The target was the Flp pilus assembly protein TadD from Parvularcula, possibly a single domain of it.

Target sequence: MRLPFLVAAVLSPLVGSASADQSDPALGPLFEALAAPEGNAASVQSQIEDIWYRAPETGVGILFGRAIGAMNDGDTDLALVLIGHVNGLAPSFAEAWVLKGHALSRLGDNGAAALAYDQALSLEPRHYVAIARLGDLAVEAGDKRAGLDRYHDALLLNPHLDAVRERADRLRDETRAQEI

Starting nanobody binder, numbered sequentially along the chain: QVQLVESGGGSVQAGGSLRLSCAASGYDVTTYLDGWFRQAPGKEREGVAALNSSGGIIYYADSVKGRFTVSLDNAKNTVYLQMNSLKPEDTALYYCAAGDPQHALYFLILLFDYWGQGTQVTVSA

A model of the two together, with the target as the first chain:
């Protein structure tokens, strides 16, 4: 009986702990499955998002959880302070940059929100939520073509984003009606 | 196409219970992010409870933990909010909401694309 309780704490698998955040190699096969026309999209999305939300270490995870709590409580200013600490401690944690984009957008600072989403995409180019949000921000700024391009990119990664498709279709119809 | 219709609101004395229902059409409640929000007079709309696209519970506001329960009924395509031990502070307009399928540890208003019209809950002291 060597390490019977380490089985509960460590082992393992086959390898040590899974990688945290967007660098986890399990994401590749999950995105392949997500793009398939059939299959269990909800389960695949849940697994991708579980990986995205894993902070790279425990202390960062606690601060990130508190920032999420502040956002959910409507205290966006407190959330931004906490997110700033997370970004400082773990600048490669893409999901914290996404949360910053959400917070800044909620405050109406769309320019800063776009920069935060861009930082997230430099770390996780497959972040279909951030891509779709950049599309929304582009449309709000009057750039319908950039918005459509962003929505299309998000839908290539995740074809199950029905609300994004709906926004894209409406925007495309508005553009076509104005041409002739 | 997606429509959300809340019901079950009303007036109740403190300590009472209400059950809110959100009848959904145009989507399957087990494949979308489903949530309950509320807005008290003079306050921002805040998150109350949410289910992820797999039907797992992802969020309860601290102010409602242990008193409110979110659930769903596949057969009726309906999301419920059971509210027990109601307090005057729970007085608000309650909205149900749905968003594109995703699992989120954070329950944010901008992740929800579809909203009901709201149902009023009034809790008197």
């Amino acid at each position: 009986m060597r390490l019977p309780f380490l089985v509960a704490a460590v082992l393992s698998p086959l390898v040590g702990s899974a990688s945290a955040d967007q660098s986890d190699p399990a994401l590749g096969p999950l995105f392949e499955a997500l793009a398939a026309p059939e299959g269990n999209a909800a389960s695949v999305q849940s697994q991708i998002e579980d990986i995205w939300y894993r902070a790279p270490e425990t202390g960062v995870g606690i601060l990130f959880g508190r920032a999420i709590g502040a956002m959910n409580d409507g205290d966006t200013d407190l959330a931004l302070v906490l997110i700033g600490h997370v970004n400082g401690l773990a600048p490669s944690f893409a999901e914290a940059w996404v949360l910053k984009g959400h917070a800044l957008s909620r405050l109406g600072d769309n320019g800063a929100a776009a920069l935060a989403y861009d930082q997230a995409l430099s770390l996780e180019p497959r972040h279909y939520v951030a891509i779709a949000r950049l599309g929304d921000l582009a449309v709000e700024a009057g750039d319908k073509r950039a918005g459509l391009d962003r929505y299309h990119d998000a839908l290539l990664l995740n074809p199950h984003l029905d609300a994004v498709r709906e926004r894209a279709d409406r925007l495309r119809d508005e553009t076509r009606a104005q041409e002739i | 196409q997606v429509q959300l219709v809340e019901s079950g609101g009303g007036s109740v004395q403190a300590g009472g219970s209400l059950r809110l229902s959100c009848a959904a059409s145009g989507y399957d409640v087990t494949t979308y992010l489903d949530g309950w929000f509320r807005q008290a007079p003079g306050k921002e709309r805040e998150g109350v409870a949410a289910l992820n696209s797999s039907g797992g519970i992802i969020y309860y506001a601290d102010s409602v933990k242990g008193r409110f329960t979110v659930s769903l009924d596949n057969a009726k395509n309906t999301v419920y909010l059971q509210m027990n031990s109601l307090k005057p502070e729970d007085t608000a307009l309650y909205y149900c909401a749905a968003g594109d399928p995703q699992h989120a540890l954070y329950f944010l208003i901008l992740l929800f694309d579809y909203w009901g019209q709201g149902t009023q809950v009034t809790v008197s002291a």

Every structure and outcome here was predicted; none was measured.

## Variant 1: D100V+Y114F

With D100V+Y114F in place, the binder was predicted to fall far below the starting design. In its CDR3 loop, Asp100 had hydrogen-bonded to the target backbone at Asp162 and Ala163, and Tyr114 to target Glu166. Valine and phenylalanine lack the necessary polar groups, a plausible reason why no reliable binding geometry emerged.

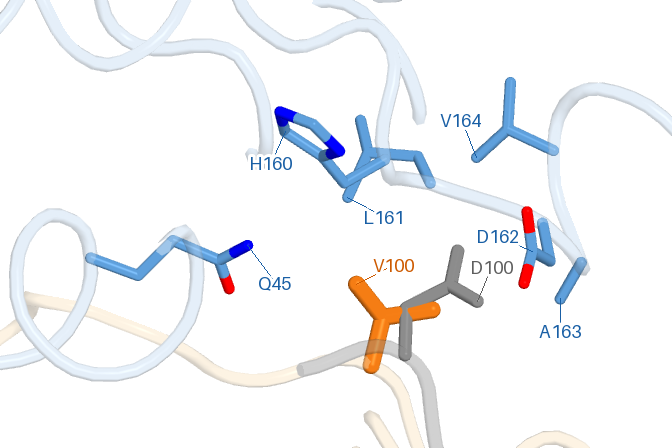
D100V, overlaid on the earlier pose near target Leu161, Asp162 and Ala163, with the old side chain gray, the new one orange and target residues blue. Throughout, dashed lines are the polar contacts of just the one model drawn; the text counts only contacts that most of the models share.

## Variant 2: Y59W+L110G

For Y59W+L110G, the computed verdict was an impaired binder. Binder Tyr59, in CDR2, had rested against target Asn72, and Leu110, in CDR3, against target His102 and Arg133. The variant could not be placed with confidence. Either tryptophan's extra bulk or the loss of leucine's side chain could have been responsible.

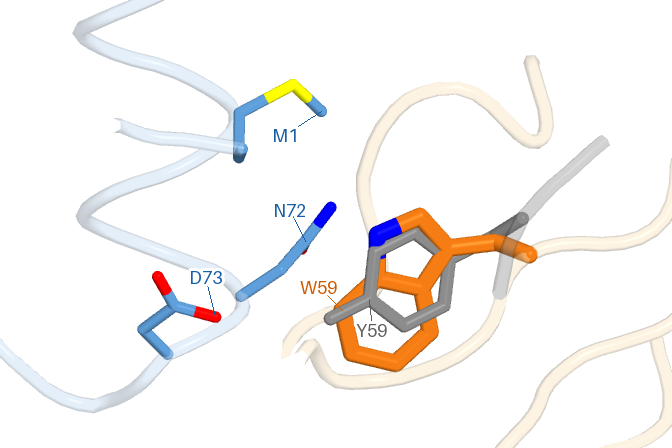
Y59W near target Asn72 and Asp73.

## Variant 3: A104V+F107H

Introducing A104V+F107H was expected to weaken binding greatly. In CDR3, Ala104 had only grazed target Glu49 and Tyr53, while Phe107 lay against target Asn72 and bonded to it through its own backbone. No dependable complex emerged. Branched valine may have strained the loop, or polar histidine may have packed poorly.

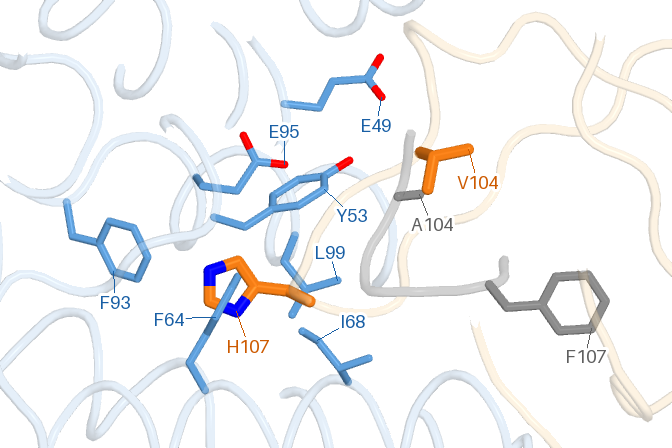
F107H and A104V, overlaid on the earlier pose near target Glu49, Tyr53 and Ile68.

## Variant 4: P101T+F107M

When P101T+F107M was modeled, the complex was greatly stabilized, and both substitutions were carried forward. Binder Thr101, like the proline before it, met the target only lightly. Met107 kept the backbone hydrogen bond to target Asn72 but not the ring's packing.

Binder Gln102 now lay against target Gln45 and Ser46, its backbone hydrogen-bonding to target Glu49. Binder Glu44 lost a salt bridge to target Arg106, and binder Asp100 lost some packing. Replacing rigid proline and a bulky ring may have let CDR3 settle more favorably.

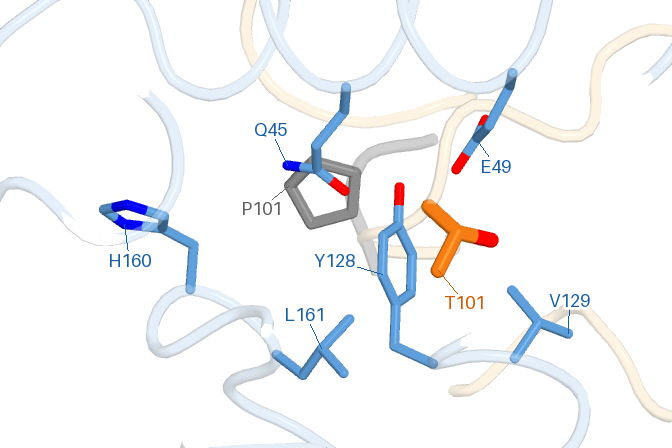
P101T near target Gln45, Glu49 and Val129.

## Variant 5: A104G+Y106I

With A104G+Y106I, the binder was predicted to perform far worse than the best design so far. Binder Tyr106 had packed against target Tyr53, Ile68, Leu99 and His102 and hydrogen-bonded to target Glu95. Shorter, nonpolar isoleucine reached only Tyr53 and Ile68, and binder Met107 lost its bond to target Asn72. Neither residue at binder position 104 made steady contact, although glycine may have loosened the loop.

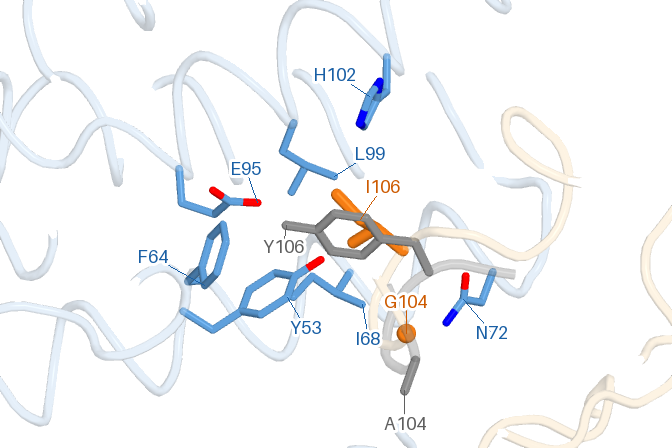
Y106I and A104G near target Tyr53, Ile68 and Glu95.

## Variant 6: D100P+D113N

The computed verdict on D100P+D113N was a severely impaired binder, with no reliable placement. Proline could not reproduce the hydrogen bonds from binder Asp100 to the target backbone. Neutral asparagine could not sustain the salt bridge from Asp113, late in CDR3, to target Arg167. Either loss could have mattered.

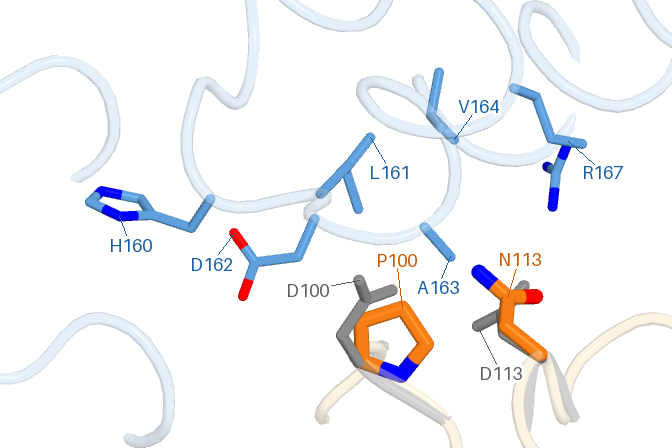
D100P and D113N, overlaid on the earlier pose near target Asp162, Ala163 and Arg167.

## Variant 7: M107F

Restoring phenylalanine through M107F was expected to weaken binding. The binder kept its backbone bond to target Asn72 and even regained packing there, so the contacts did not explain the decline. This single substitution did show that methionine was preferred alongside binder Thr101.

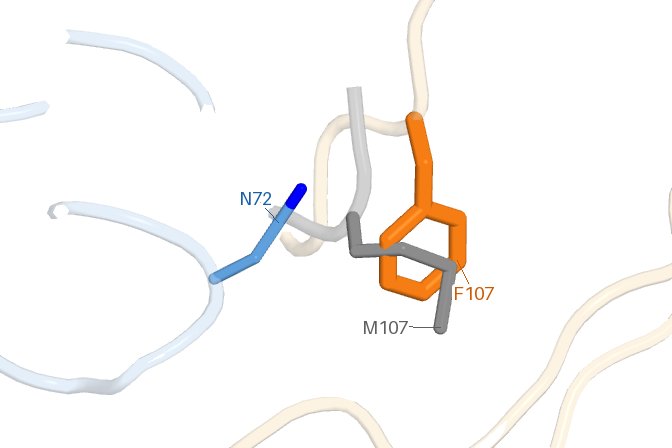
M107F near target Asn72, with the old binder overlaid on the new pose.

## Variant 8: L108I+D113A

When L108I+D113A was modeled, the complex was destabilized. In CDR3, Ile108 packed against target Met71 and His102, as leucine had. Binder Ala113, however, lost the salt bridge to target Arg167 and only brushed target Ala163. The missing charge was the likelier cause, though it was not tested alone.

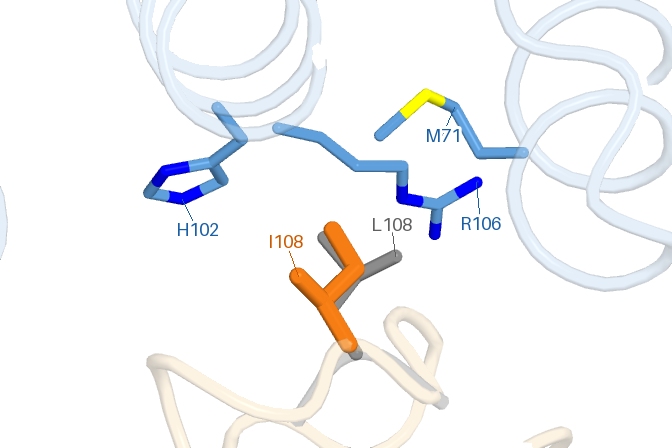
L108I near target Met71, His102 and Arg106.

## Variant 9: T101L+A104I

Carrying T101L+A104I, the binder was predicted to fall far short of the best design so far. Binder Leu101 packed against target Val129, and Ile104 grazed target Glu49, but the binder shifted. Its CDR1 residue Tyr32 lost a hydrogen bond to target Asp162, and its Gln102 stopped packing against target Gln45 and Ser46. The added bulk may have displaced the loop.

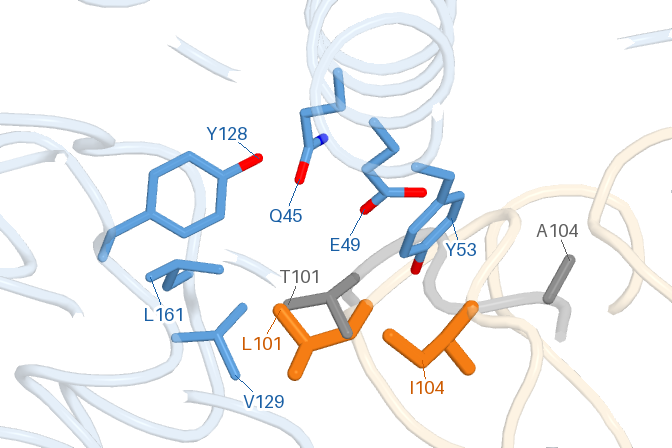
T101L and A104I near target Glu49, Tyr53 and Val129.

## Variant 10: Y106F+D113F

For Y106F+D113F, the predicted verdict was a much poorer binder. Phenylalanine removed both the hydroxyl that linked binder Tyr106 to target Glu95 and the charge that paired binder Asp113 with target Arg167. No trustworthy complex was obtained, and the two effects could not be separated.

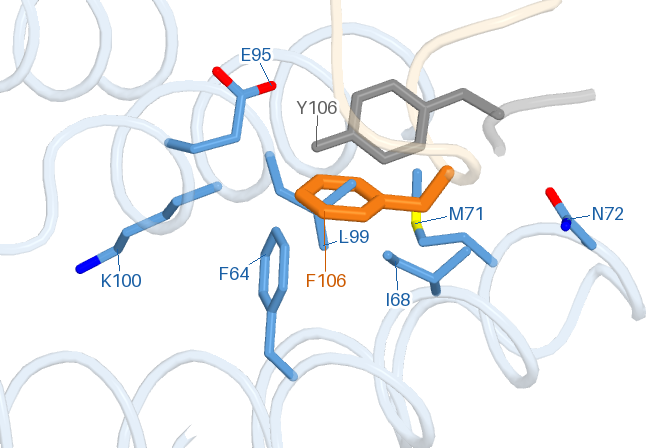
Y106F, overlaid on the earlier pose near target Ile68, Glu95 and Leu99.

## Variant 11: M107S+L111T

Introducing M107S+L111T was expected to weaken binding. In CDR3, Ser107 lost the backbone bond to target Asn72, and Thr111 lost leucine's packing against target His102. Binder Leu105, Tyr106 and Leu108 also shed contacts. New hydrogen bonds from framework Glu44 to target Thr76 did not compensate, suggesting that the small polar residues supported this largely hydrophobic loop segment poorly.

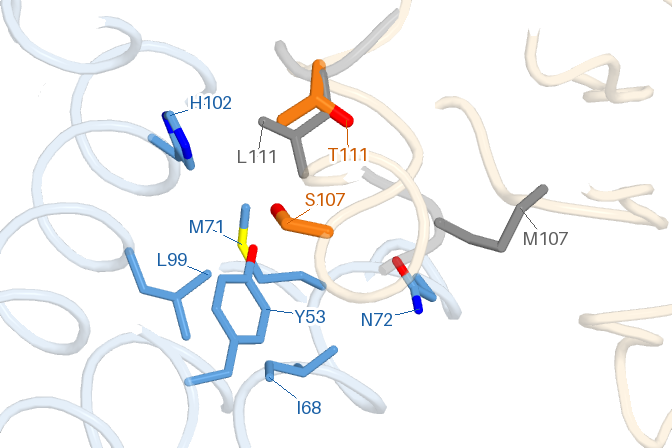
M107S and L111T near target Asn72 and His102, with the old binder overlaid on the new pose.

## Variant 12: Q102E+L105Q

When Q102E+L105Q was modeled, the complex became less stable. Binder Glu102 packed against target Ala42 and Gln45 but lost Ser46 and the backbone bond to Glu49, an acidic residue that may have repelled it. Binder Gln105 retained target Tyr53 and Asn72 but gave up leucine's hydrophobic contact with Ile68. Binder Leu111 also lost its packing against target His102.

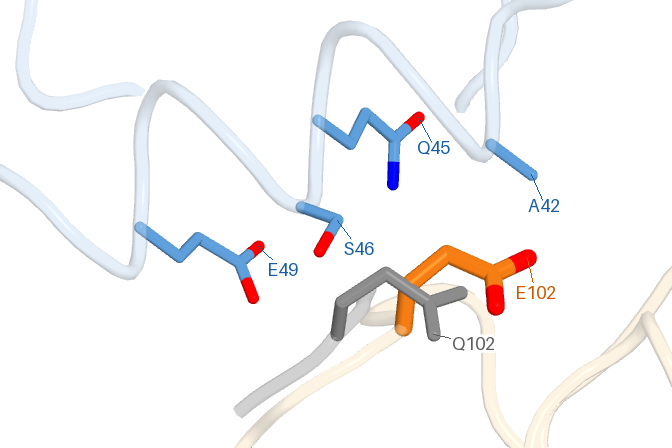
Q102E near target Ala42, Gln45, Ser46 and Glu49.

## Variant 13: L111I+D113N

With L111I+D113N in place, the binder was predicted to trail the best design so far by a wide margin, and its placement was uncertain. Isoleucine altered the branching of a side chain that had rested on target His102, while asparagine removed the charge facing target Arg167. Every variant lacking binder Asp113 had fared worse, though each carried a second substitution.

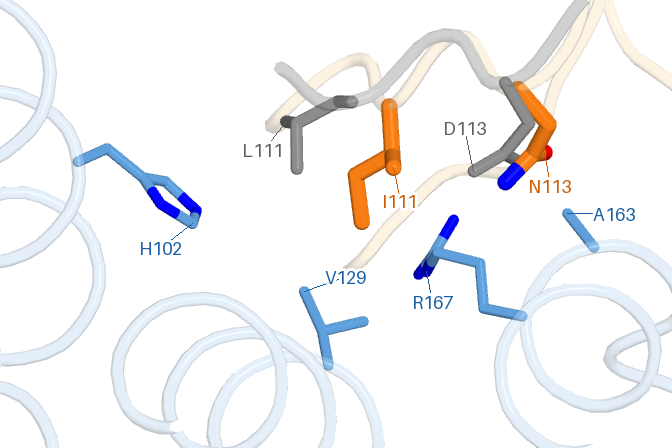
D113N and L111I, overlaid on the earlier pose near target His102 and Arg167.

## Variant 14: G55R+F112W

The computed verdict on G55R+F112W was an improved binder, and both substitutions were kept. In CDR2, Gly55 had made no steady contact, whereas long, positively charged arginine formed a salt bridge with target Asp50 and a hydrogen bond to the backbone of target Ser46. Binder Met107 also gained packing against target Asn72. Binder Trp112, like phenylalanine, had no lasting contact, so arginine was the likelier contributor, though it was not tested alone.

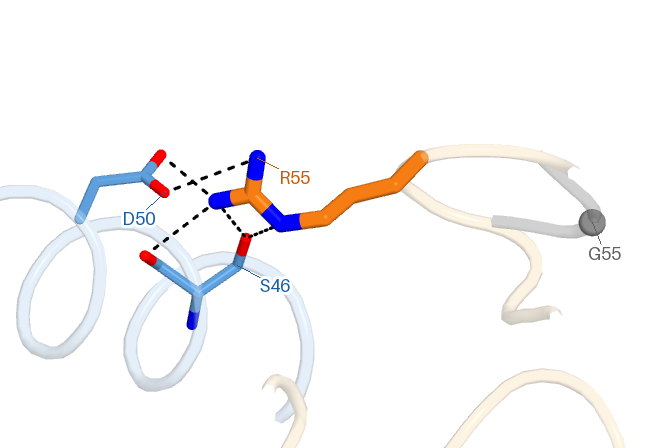
G55R near target Ser46 and Asp50, with the old binder overlaid on the new pose.

## Variant 15: Y106N+L108F

Introducing Y106N+L108F was expected to weaken binding sharply. Binder Tyr106, by now packing only against target Ile68, gave way to an asparagine that hydrogen-bonded to target Tyr53 instead. Binder Phe108 kept leucine's target partners, Met71, His102 and Arg106, and binder His103 gained packing against target Val129. Lost hydrophobic contact or a poorly fitting ring may have contributed, but the contacts did not account for so large a decline.

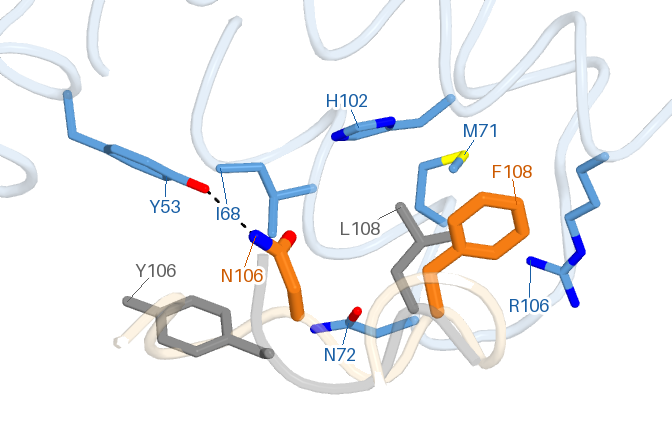
L108F and Y106N near target Tyr53, Ile68, Met71 and His102.

## Variant 16: I58T

When I58T was modeled, the complex was stabilized, and the substitution was kept. Neither isoleucine nor threonine at this CDR2 position touched the target steadily, but binder Arg55 gained packing against target Ser46. The effect was presumably indirect, perhaps a small adjustment of the loop.

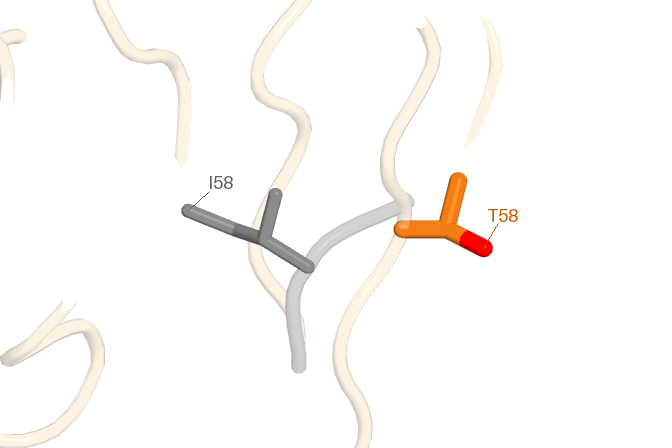
I58T, with the old binder overlaid on the new pose and no target residue close enough to be drawn.

## The final design

Variant 16 was the best design overall. It carried G55R+I58T+P101T+F107M+F112W, had a confidently modeled interface and was predicted to bind far better than the starting design.

Final sequence: QVQLVESGGGSVQAGGSLRLSCAASGYDVTTYLDGWFRQAPGKEREGVAALNSSRGITYYADSVKGRFTVSLDNAKNTVYLQMNSLKPEDTALYYCAAGDTQHALYMLILLWDYWGQGTQVTVSA

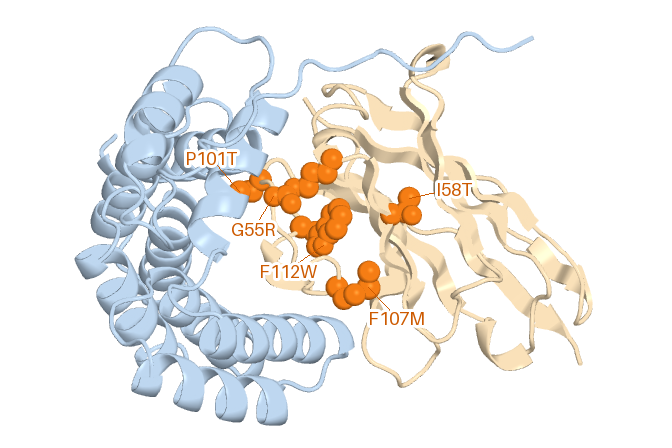
The final complex, with the target pale blue, the binder pale orange and the substituted side chains as orange spheres.

## What the predictions favored

CDR3 carried most of the interface. In the final model, binder Leu105, Leu108 and Leu111 covered a patch formed by target Ile68, Met71, Leu99 and His102, while binder Leu110 lay against target Ser105 and Arg133. The predictions favored leucines here, with methionine over phenylalanine at binder position 107, whose backbone bonded to target Asn72. Binder Tyr106 was best retained, although its contacts varied between models.

Polar residues anchored the edges: binder Asp100 at the backbone of target Asp162 and Ala163, binder Asp113 at target Arg167, and binder Tyr114 at target Glu166. Neutral binder Gln102 suited target Gln45 and Ser46, and positive Arg55 complemented target Glu49 and Asp50. Threonine was favored at binder positions 58 and 101.

The predictions argued against removing the acidic anchors, adding hydrophobic bulk at binder positions 101 and 104, or making the hydrophobic CDR3 segment smaller and more polar. Most of this evidence came from paired substitutions, so the preferences at individual positions remained inferences.